# Side-chain replacements in a minibinder against a bacterial Rieske protein

A tryptophan in a loop, flanked by leucine and histidine, marks the site that a 78-residue helical minibinder occupies on its target, a bacterial Rieske domain-containing protein. All structures here are predicted, and every outcome rests on their computed interface scores, not on measurement.

Target sequence: MYNLKSMNIEATEKIIKKDKEERDITWEFLATVDELKKKGQLTKWIKDHDILLYEYEGEIKAISNVCRHFGGPVGFHKAKNGVFTCLWHNWQFSCKDGSCITHPSLPLRQYDLKIIDGKIYINLLG

Starting binder sequence: SEMLEILRELLERVKGRERYREIAREIRRQIRKVRRGEVREEEMRRLFRLMGRNFKSIELHRLAGRLASAFYDEYILQ

Folding the sequences together gives this model.
Amino acid sequence: MYNLKSMNIEATEKIIKKDKEERDITWEFLATVDELKKKGQLTKWIKDHDILLYEYEGEIKAISNVCRHFGGPVGFHKAKNGVFTCLWHNWQFSCKDGSCITHPSLPLRQYDLKIIDGKIYINLLG
Amino acid sequence: SEMLEILRELLERVKGRERYREIAREIRRQIRKVRRGEVREEEMRRLFRLMGRNFKSIELHRLAGRLASAFYDEYILQ
């Protein structure tokens, strides 16, 4: 984690503080579990990401809402039979992992989530 | 052309609305380029992304999808 070349205590403390701050901002608040359960699925805009948030087989998941075809909305309508269908040209994407049924080489990005005390946080960095 | 008709309808629905100001500006630009035969794929795909990201109604999305289809038929398939 730290590649320290300096013998200075202040430089060491600065590096540690920076690393902690970066970890603290990795997780962005996205929504509450209650909000998701009320709506069934929802989309959120956060720091230039268009996020489709949903529950599938007892797991809360997030994928990109941006269709790989021309950029249409993947989650405008609710999923049916484990599949999201883009509103524009009916490209289909699996709820399981965001894979594109219509064009298998063009999956949607999956986002890491963590849930703490009924709050859903998303990792937009990677 | 079908693209021009759809672009004009989209402009009428989004013009004067702050949420869609950038989209309206780009639609006007593309209308001129369609009329001059100067349409570029990169620019049209940028407009599609703006519409997909920002449109809030099913009616606007239907028009956006129709525009994308017309573009494909007229400029990609030939």

Binder helices 3 and 4 face this tryptophan, Trp88, and its surroundings. Each variant is made from and compared with the reference, meaning the best design so far.

## 1. Glu22 and Arg45

The binder receives arginine in place of Glu22, a helix 2 residue without steady target contact, and valine in place of Arg45. From helix 3, Arg45 hydrogen-bonds to the backbone of target His69 and lies against Phe70.

The variant is inferior by the score. No reliable binding pose emerges. Losing the arginine's contacts is a plausible cause, but the two replacements are not separated.

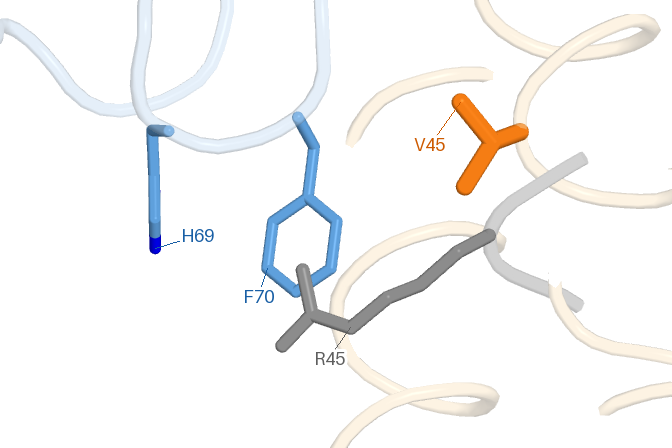
Valine (orange) in place of binder Arg45 (gray), with target His69 and Phe70 (blue). Here and below, any dashes link polar atoms that lie close in one sampled model; some don't hold up in repeat predictions, and the text doesn't count them.

## 2. His61

Helix 4 takes tyrosine in place of His61, which rests against target Pro73, Phe76 and Leu87 and hydrogen-bonds to Trp88.

By the score, the result is far inferior, and the binder's placement becomes uncertain. Tyrosine is probably too long for this niche and unable to reproduce histidine's hydrogen-bond geometry.

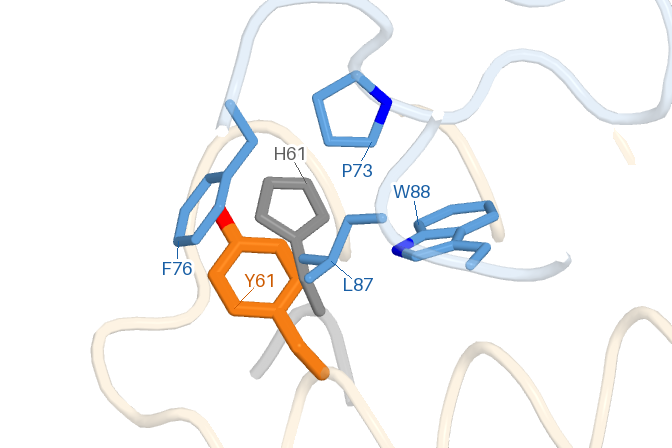
Tyrosine in place of binder His61, with target Pro73, Phe76, Leu87 and Trp88.

## 3. Arg45 and Phe48

Helix 3 carries methionine in place of Arg45 and valine in place of Phe48. The arginine contacts target His69 and Phe70, and the phenylalanine touches Phe70 and Trp88.

This pair scores as inferior. Met45 keeps Phe70 but lacks the hydrogen bond to His69, while Val48 reaches only Trp88. A new hydrogen bond from binder Arg62 to the backbone of target Leu87 apparently fails to compensate.

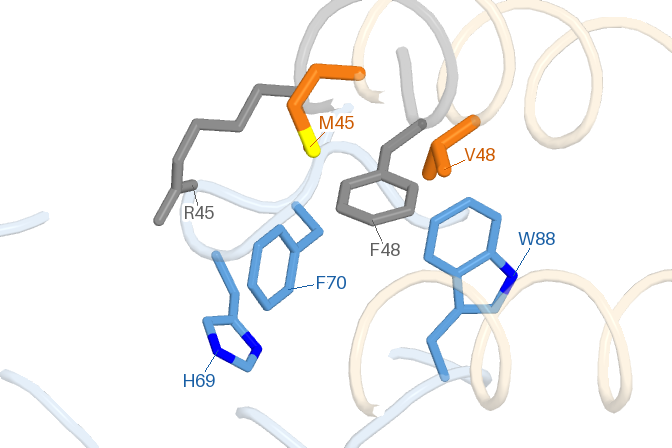
Methionine and valine in place of binder Arg45 and Phe48, with target His69, Phe70 and Trp88.

## 4. Arg45

The only replacement is isoleucine in place of Arg45, the binder's link to the backbone of target His69.

The score rates it inferior to the reference. Ile45 still lies against target Phe70, but its side chain cannot donate a hydrogen bond. This suggests that nonpolar contact supplies only part of the arginine's contribution.

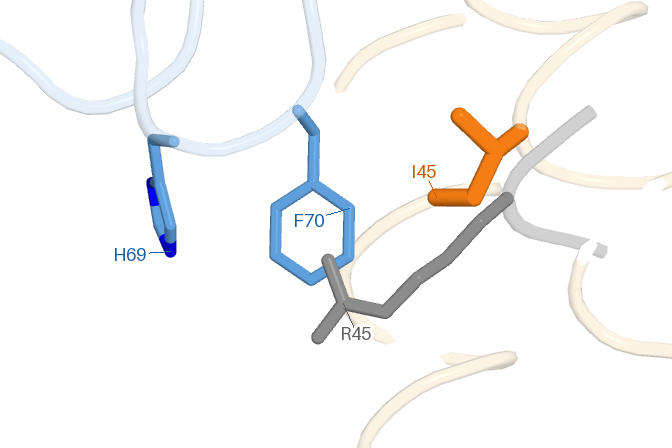
Isoleucine in place of binder Arg45, with target His69 and Phe70.

## 5. Gly65

This variant has tyrosine in place of Gly65 on helix 4, where the binder backbone hydrogen-bonds to target His89.

It proves inferior by the score. The ring touches target Trp88 and His89, but the hydrogen bond disappears, perhaps because the added bulk holds the helix away from the loop.

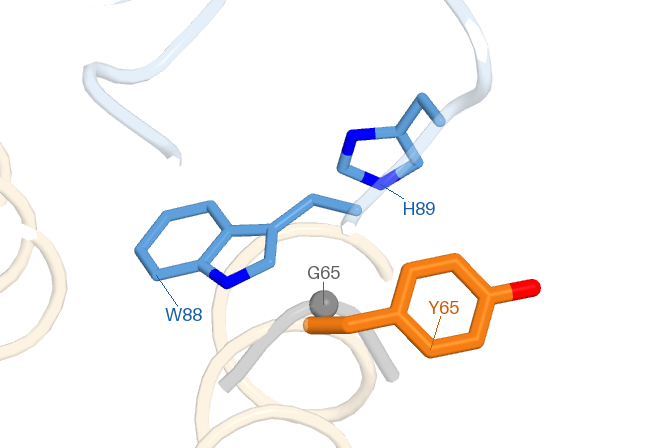
Tyrosine in place of binder Gly65, with target Trp88 and His89.

## 6. Glu5 and Gly65

Arginine in place of Glu5 on helix 1 accompanies alanine in place of Gly65. The glutamate has no lasting target contact, and the glycine bonds through its backbone to target His89.

The variant is superior by the score and becomes the reference, carrying both replacements forward. Ala65 keeps the hydrogen bond and adds contact with target Trp88, while Arg5 stays off the interface. A methyl group may fill a small gap and steady the helix, although Arg5 could also contribute.

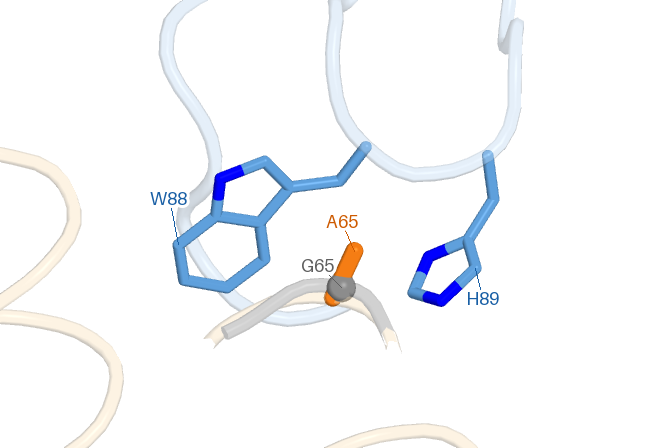
Alanine in place of binder Gly65, with target Trp88 and His89.

## 7. Ile58

Helix 4 receives phenylalanine in place of Ile58, which sits against target Phe76 and Leu87 in the starting complex.

The score is far inferior, and no dependable pose is predicted. Both side chains are hydrophobic, so the likely difficulty is the size and shape of the rigid ring.

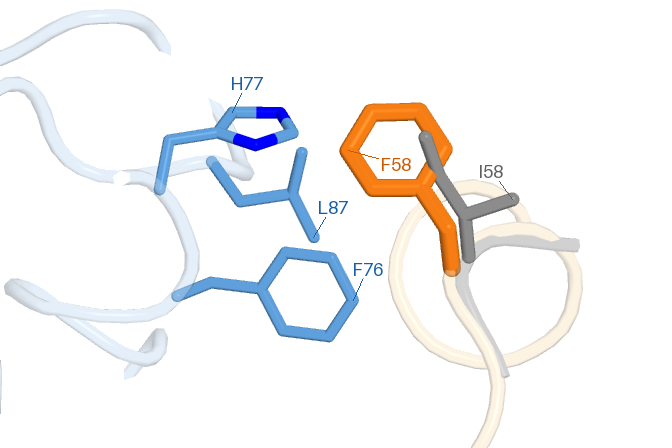
Phenylalanine in place of binder Ile58, overlaid on the earlier design's pose, with target Phe76, His77 and Leu87.

## 8. Ala65

The binder now has tyrosine in place of Ala65, which touches target Trp88 and hydrogen-bonds to His89.

Against the reference, this scores as far inferior. The complex has no well-defined arrangement. Together with variant 5, the result suggests room for a methyl group here, but little for an aromatic ring.

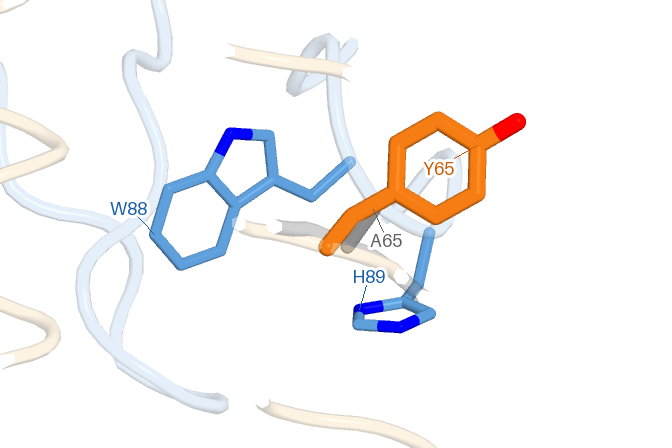
Tyrosine in place of binder Ala65, with target Trp88 and His89.

## 9. Arg49 and Gly52

Helix 3 takes glycine in place of Arg49 and isoleucine in place of Gly52. The arginine leans on target Val66, and the original glycine just grazes Gly71, Pro73 and Trp88.

The combination is far inferior by the score and leaves the pose unresolved. Isoleucine may crowd the target, while Gly49 may sacrifice a contact and loosen the helix. Either could be responsible.

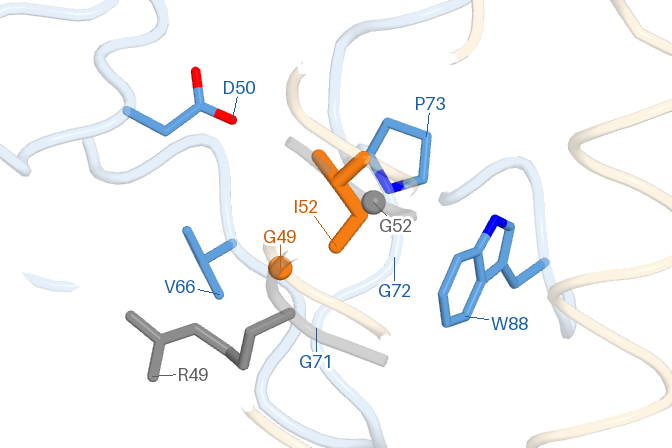
Glycine and isoleucine in place of binder Arg49 and Gly52, with target Asp50, Val66, Gly71, Gly72, Pro73 and Trp88.

## 10. Arg53

The replacement is methionine in place of Arg53 on helix 3. In the reference, this arginine lies along target Trp45 and Asp48 and hydrogen-bonds to the Asp48 backbone.

An inferior score follows. Met53 retains Trp45 and touches target Asp50, but loses Asp48. A neutral side chain with no hydrogen-bond donor probably suits this aromatic and acidic patch less well.

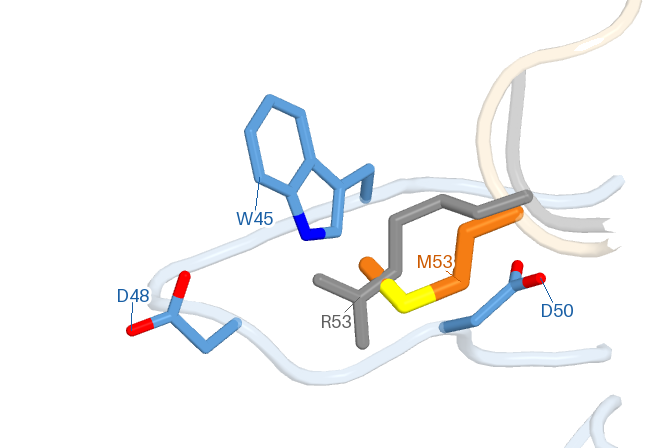
Methionine in place of binder Arg53, with target Trp45, Asp48 and Asp50.

## 11. Arg49 and Ala68

Glutamate in place of Arg49 is paired with lysine in place of Ala68 on helix 4. The original binder residues touch target Val66 and Phe70, respectively.

By the score, the pair is far inferior. The binder cannot be placed reliably, so no contacts distinguish charge reversal at position 49 from crowding at position 68 as possible causes.

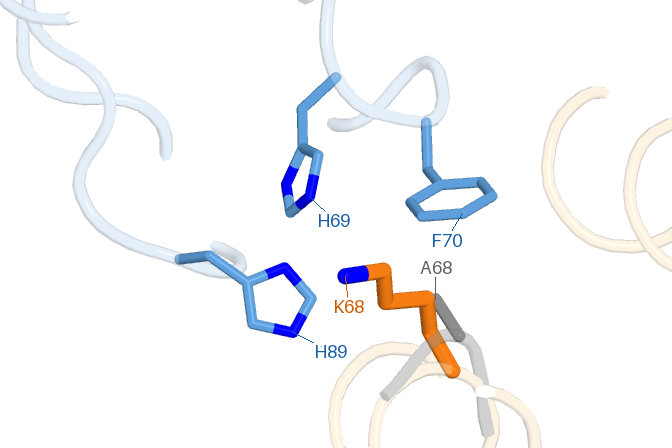
Lysine in place of binder Ala68, with target His69, Phe70 and His89.

## 12. Ala64

Helix 4 carries phenylalanine in place of Ala64, whose methyl group meets target Trp88.

This variant scores as far inferior. Phe64 still touches Trp88, but the binder shifts: Arg45 loses target His69 and Phe70, and Phe48 also loses Phe70. The ring seems to act as a wedge, disrupting contacts on the neighbouring helix.

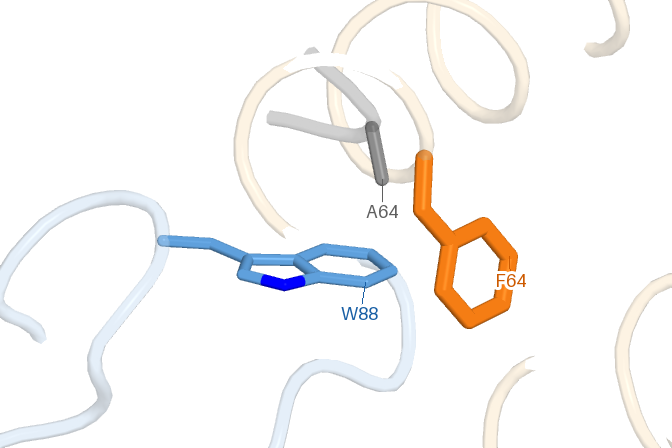
Phenylalanine in place of binder Ala64, with target Trp88.

## 13. Asp73

The binder takes isoleucine in place of Asp73, a helix 4 residue with no persistent target contact.

The result is far superior by the score and becomes the new reference. Ile73 makes no steady contact either, although binder His61 gains packing against target Trp88. The contacts do not readily explain so large a gain. An indirect effect on the helix, or the removal of a negative charge, may be involved.

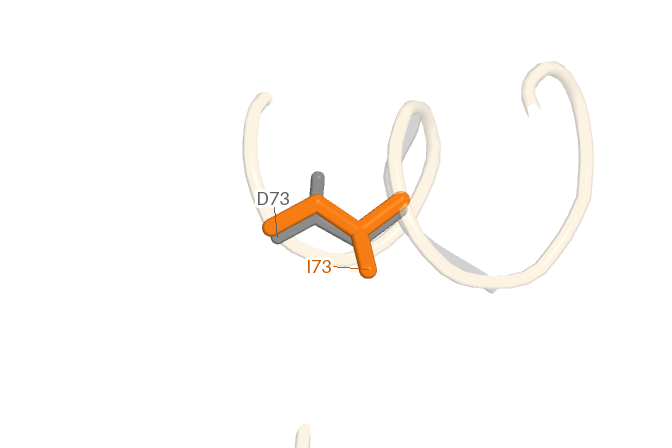
Isoleucine in place of binder Asp73, with no target residue near enough to draw.

## 14. Gly52 and His61

This variant combines tyrosine in place of Gly52 with tyrosine in place of His61. The binder glycine skims target Gly71, Pro73 and Trp88, while the histidine nestles among Pro73, Phe76, Leu87 and Trp88, hydrogen-bonding to the last.

Its score is far inferior, with no trustworthy pose. Tyr61 alone has a similar effect in variant 2, so the role of Tyr52 cannot be judged from this pair.

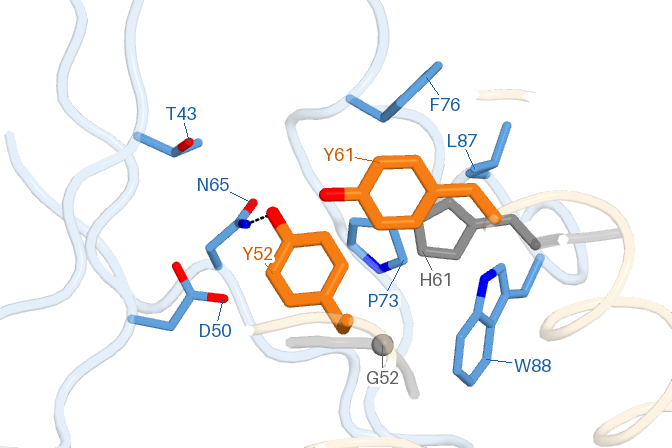
Tyrosines in place of binder Gly52 and His61, with target Thr43, Asp50, Asn65, Pro73, Phe76, Leu87 and Trp88.

## 15. Arg53 and His61

The binder receives phenylalanine in place of Arg53, which now touches only target Trp45, and valine in place of His61, the hydrogen-bond partner of target Trp88.

The score marks this variant as far inferior, and its docking is uncertain. Valine lacks both the ring and the polar atoms of histidine, which may explain the loss, though Phe53 could share responsibility.

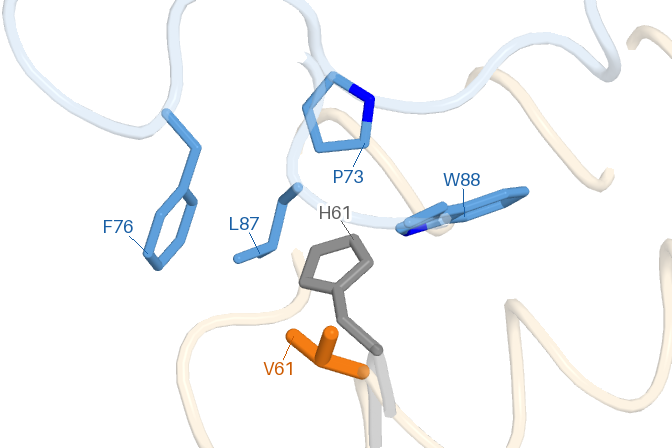
Valine in place of binder His61, with target Pro73, Phe76, Leu87 and Trp88.

## 16. Val39 and Arg66

A binder loop takes leucine in place of Val39, and helix 4 takes glutamate in place of Arg66. Neither original residue consistently touches the target.

The variant is about equivalent by the score, and the reference stands. The new residues also lack steady contacts, which probably explains why even a charge reversal is tolerated.

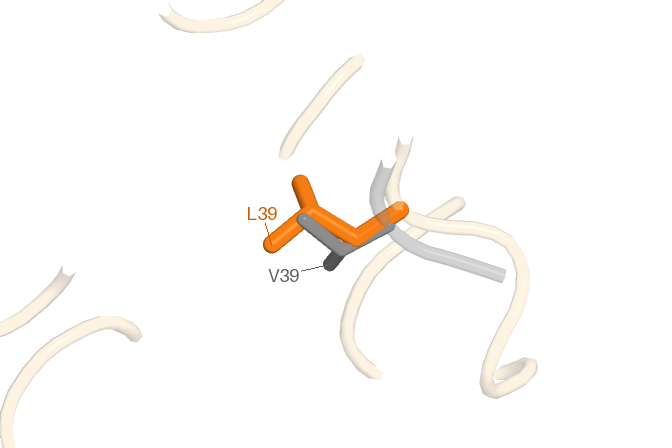
Leucine in place of binder Val39, with no target residue near enough to draw.

## 17. Gly52

Helix 3 carries tyrosine in place of Gly52, this time alone. The glycine only brushes target Gly71, Pro73 and Trp88.

The replacement is far inferior by the score and yields no credible pose. The glycine's light contact probably reflects a close approach of helix to target, with no cavity for a large side chain. Variants 9 and 14 fit this reading.

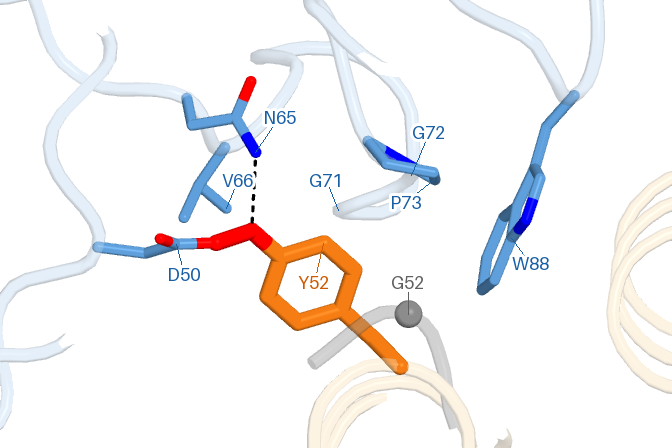
Tyrosine in place of binder Gly52, with target Asp50, Asn65, Val66, Gly71, Gly72, Pro73 and Trp88.

## The resulting design and the target's preferences

The best design is variant 13, which has arginine in place of Glu5, alanine in place of Gly65 and isoleucine in place of Asp73. It is far superior to the start by the score, and its interface is confidently predicted.

Final binder sequence: SEMLRILRELLERVKGRERYREIAREIRRQIRKVRRGEVREEEMRRLFRLMGRNFKSIELHRLAARLASAFYIEYILQ

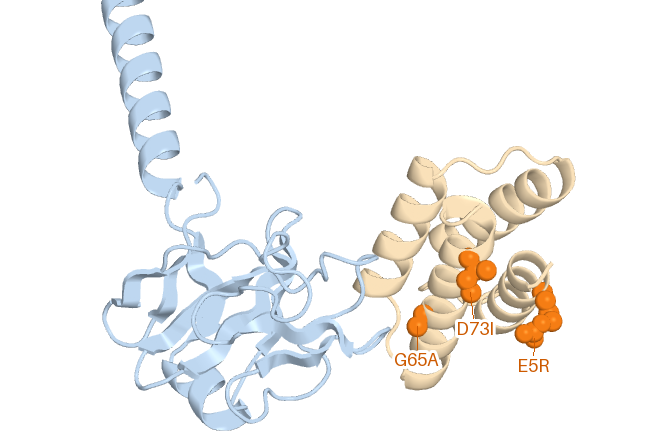
The final complex, with the target pale blue, the binder pale orange and side chains that differ from the start as orange spheres.

The predictions favor a binder that surrounds target Trp88 closely. Histidine at binder position 61 hydrogen-bonds to it and fits against target Pro73, Phe76 and Leu87. Small residues complete the fit: glycine at 52 and alanines at 64 and 65. Binder Ser69 and the Ala65 backbone hydrogen-bond to target His89, and isoleucine at 58 covers target Phe76.

Target Phe70 forms another centre, met by binder Arg45, Phe48, Ala68, Phe71 and Tyr72, although only Arg45 among these is tested alone. Arginine is favored over the nonpolar residues tried both at 45, where it reaches the backbone of target His69, and at 53, beside target Trp45. Away from the contacts, isoleucine is favored over aspartate at binder position 73, for reasons that remain unclear.

For predicted binding, the changes to avoid are replacing His61, giving up the arginines at 45 and 53, and placing aromatic rings at binder positions 52, 58, 64 or 65.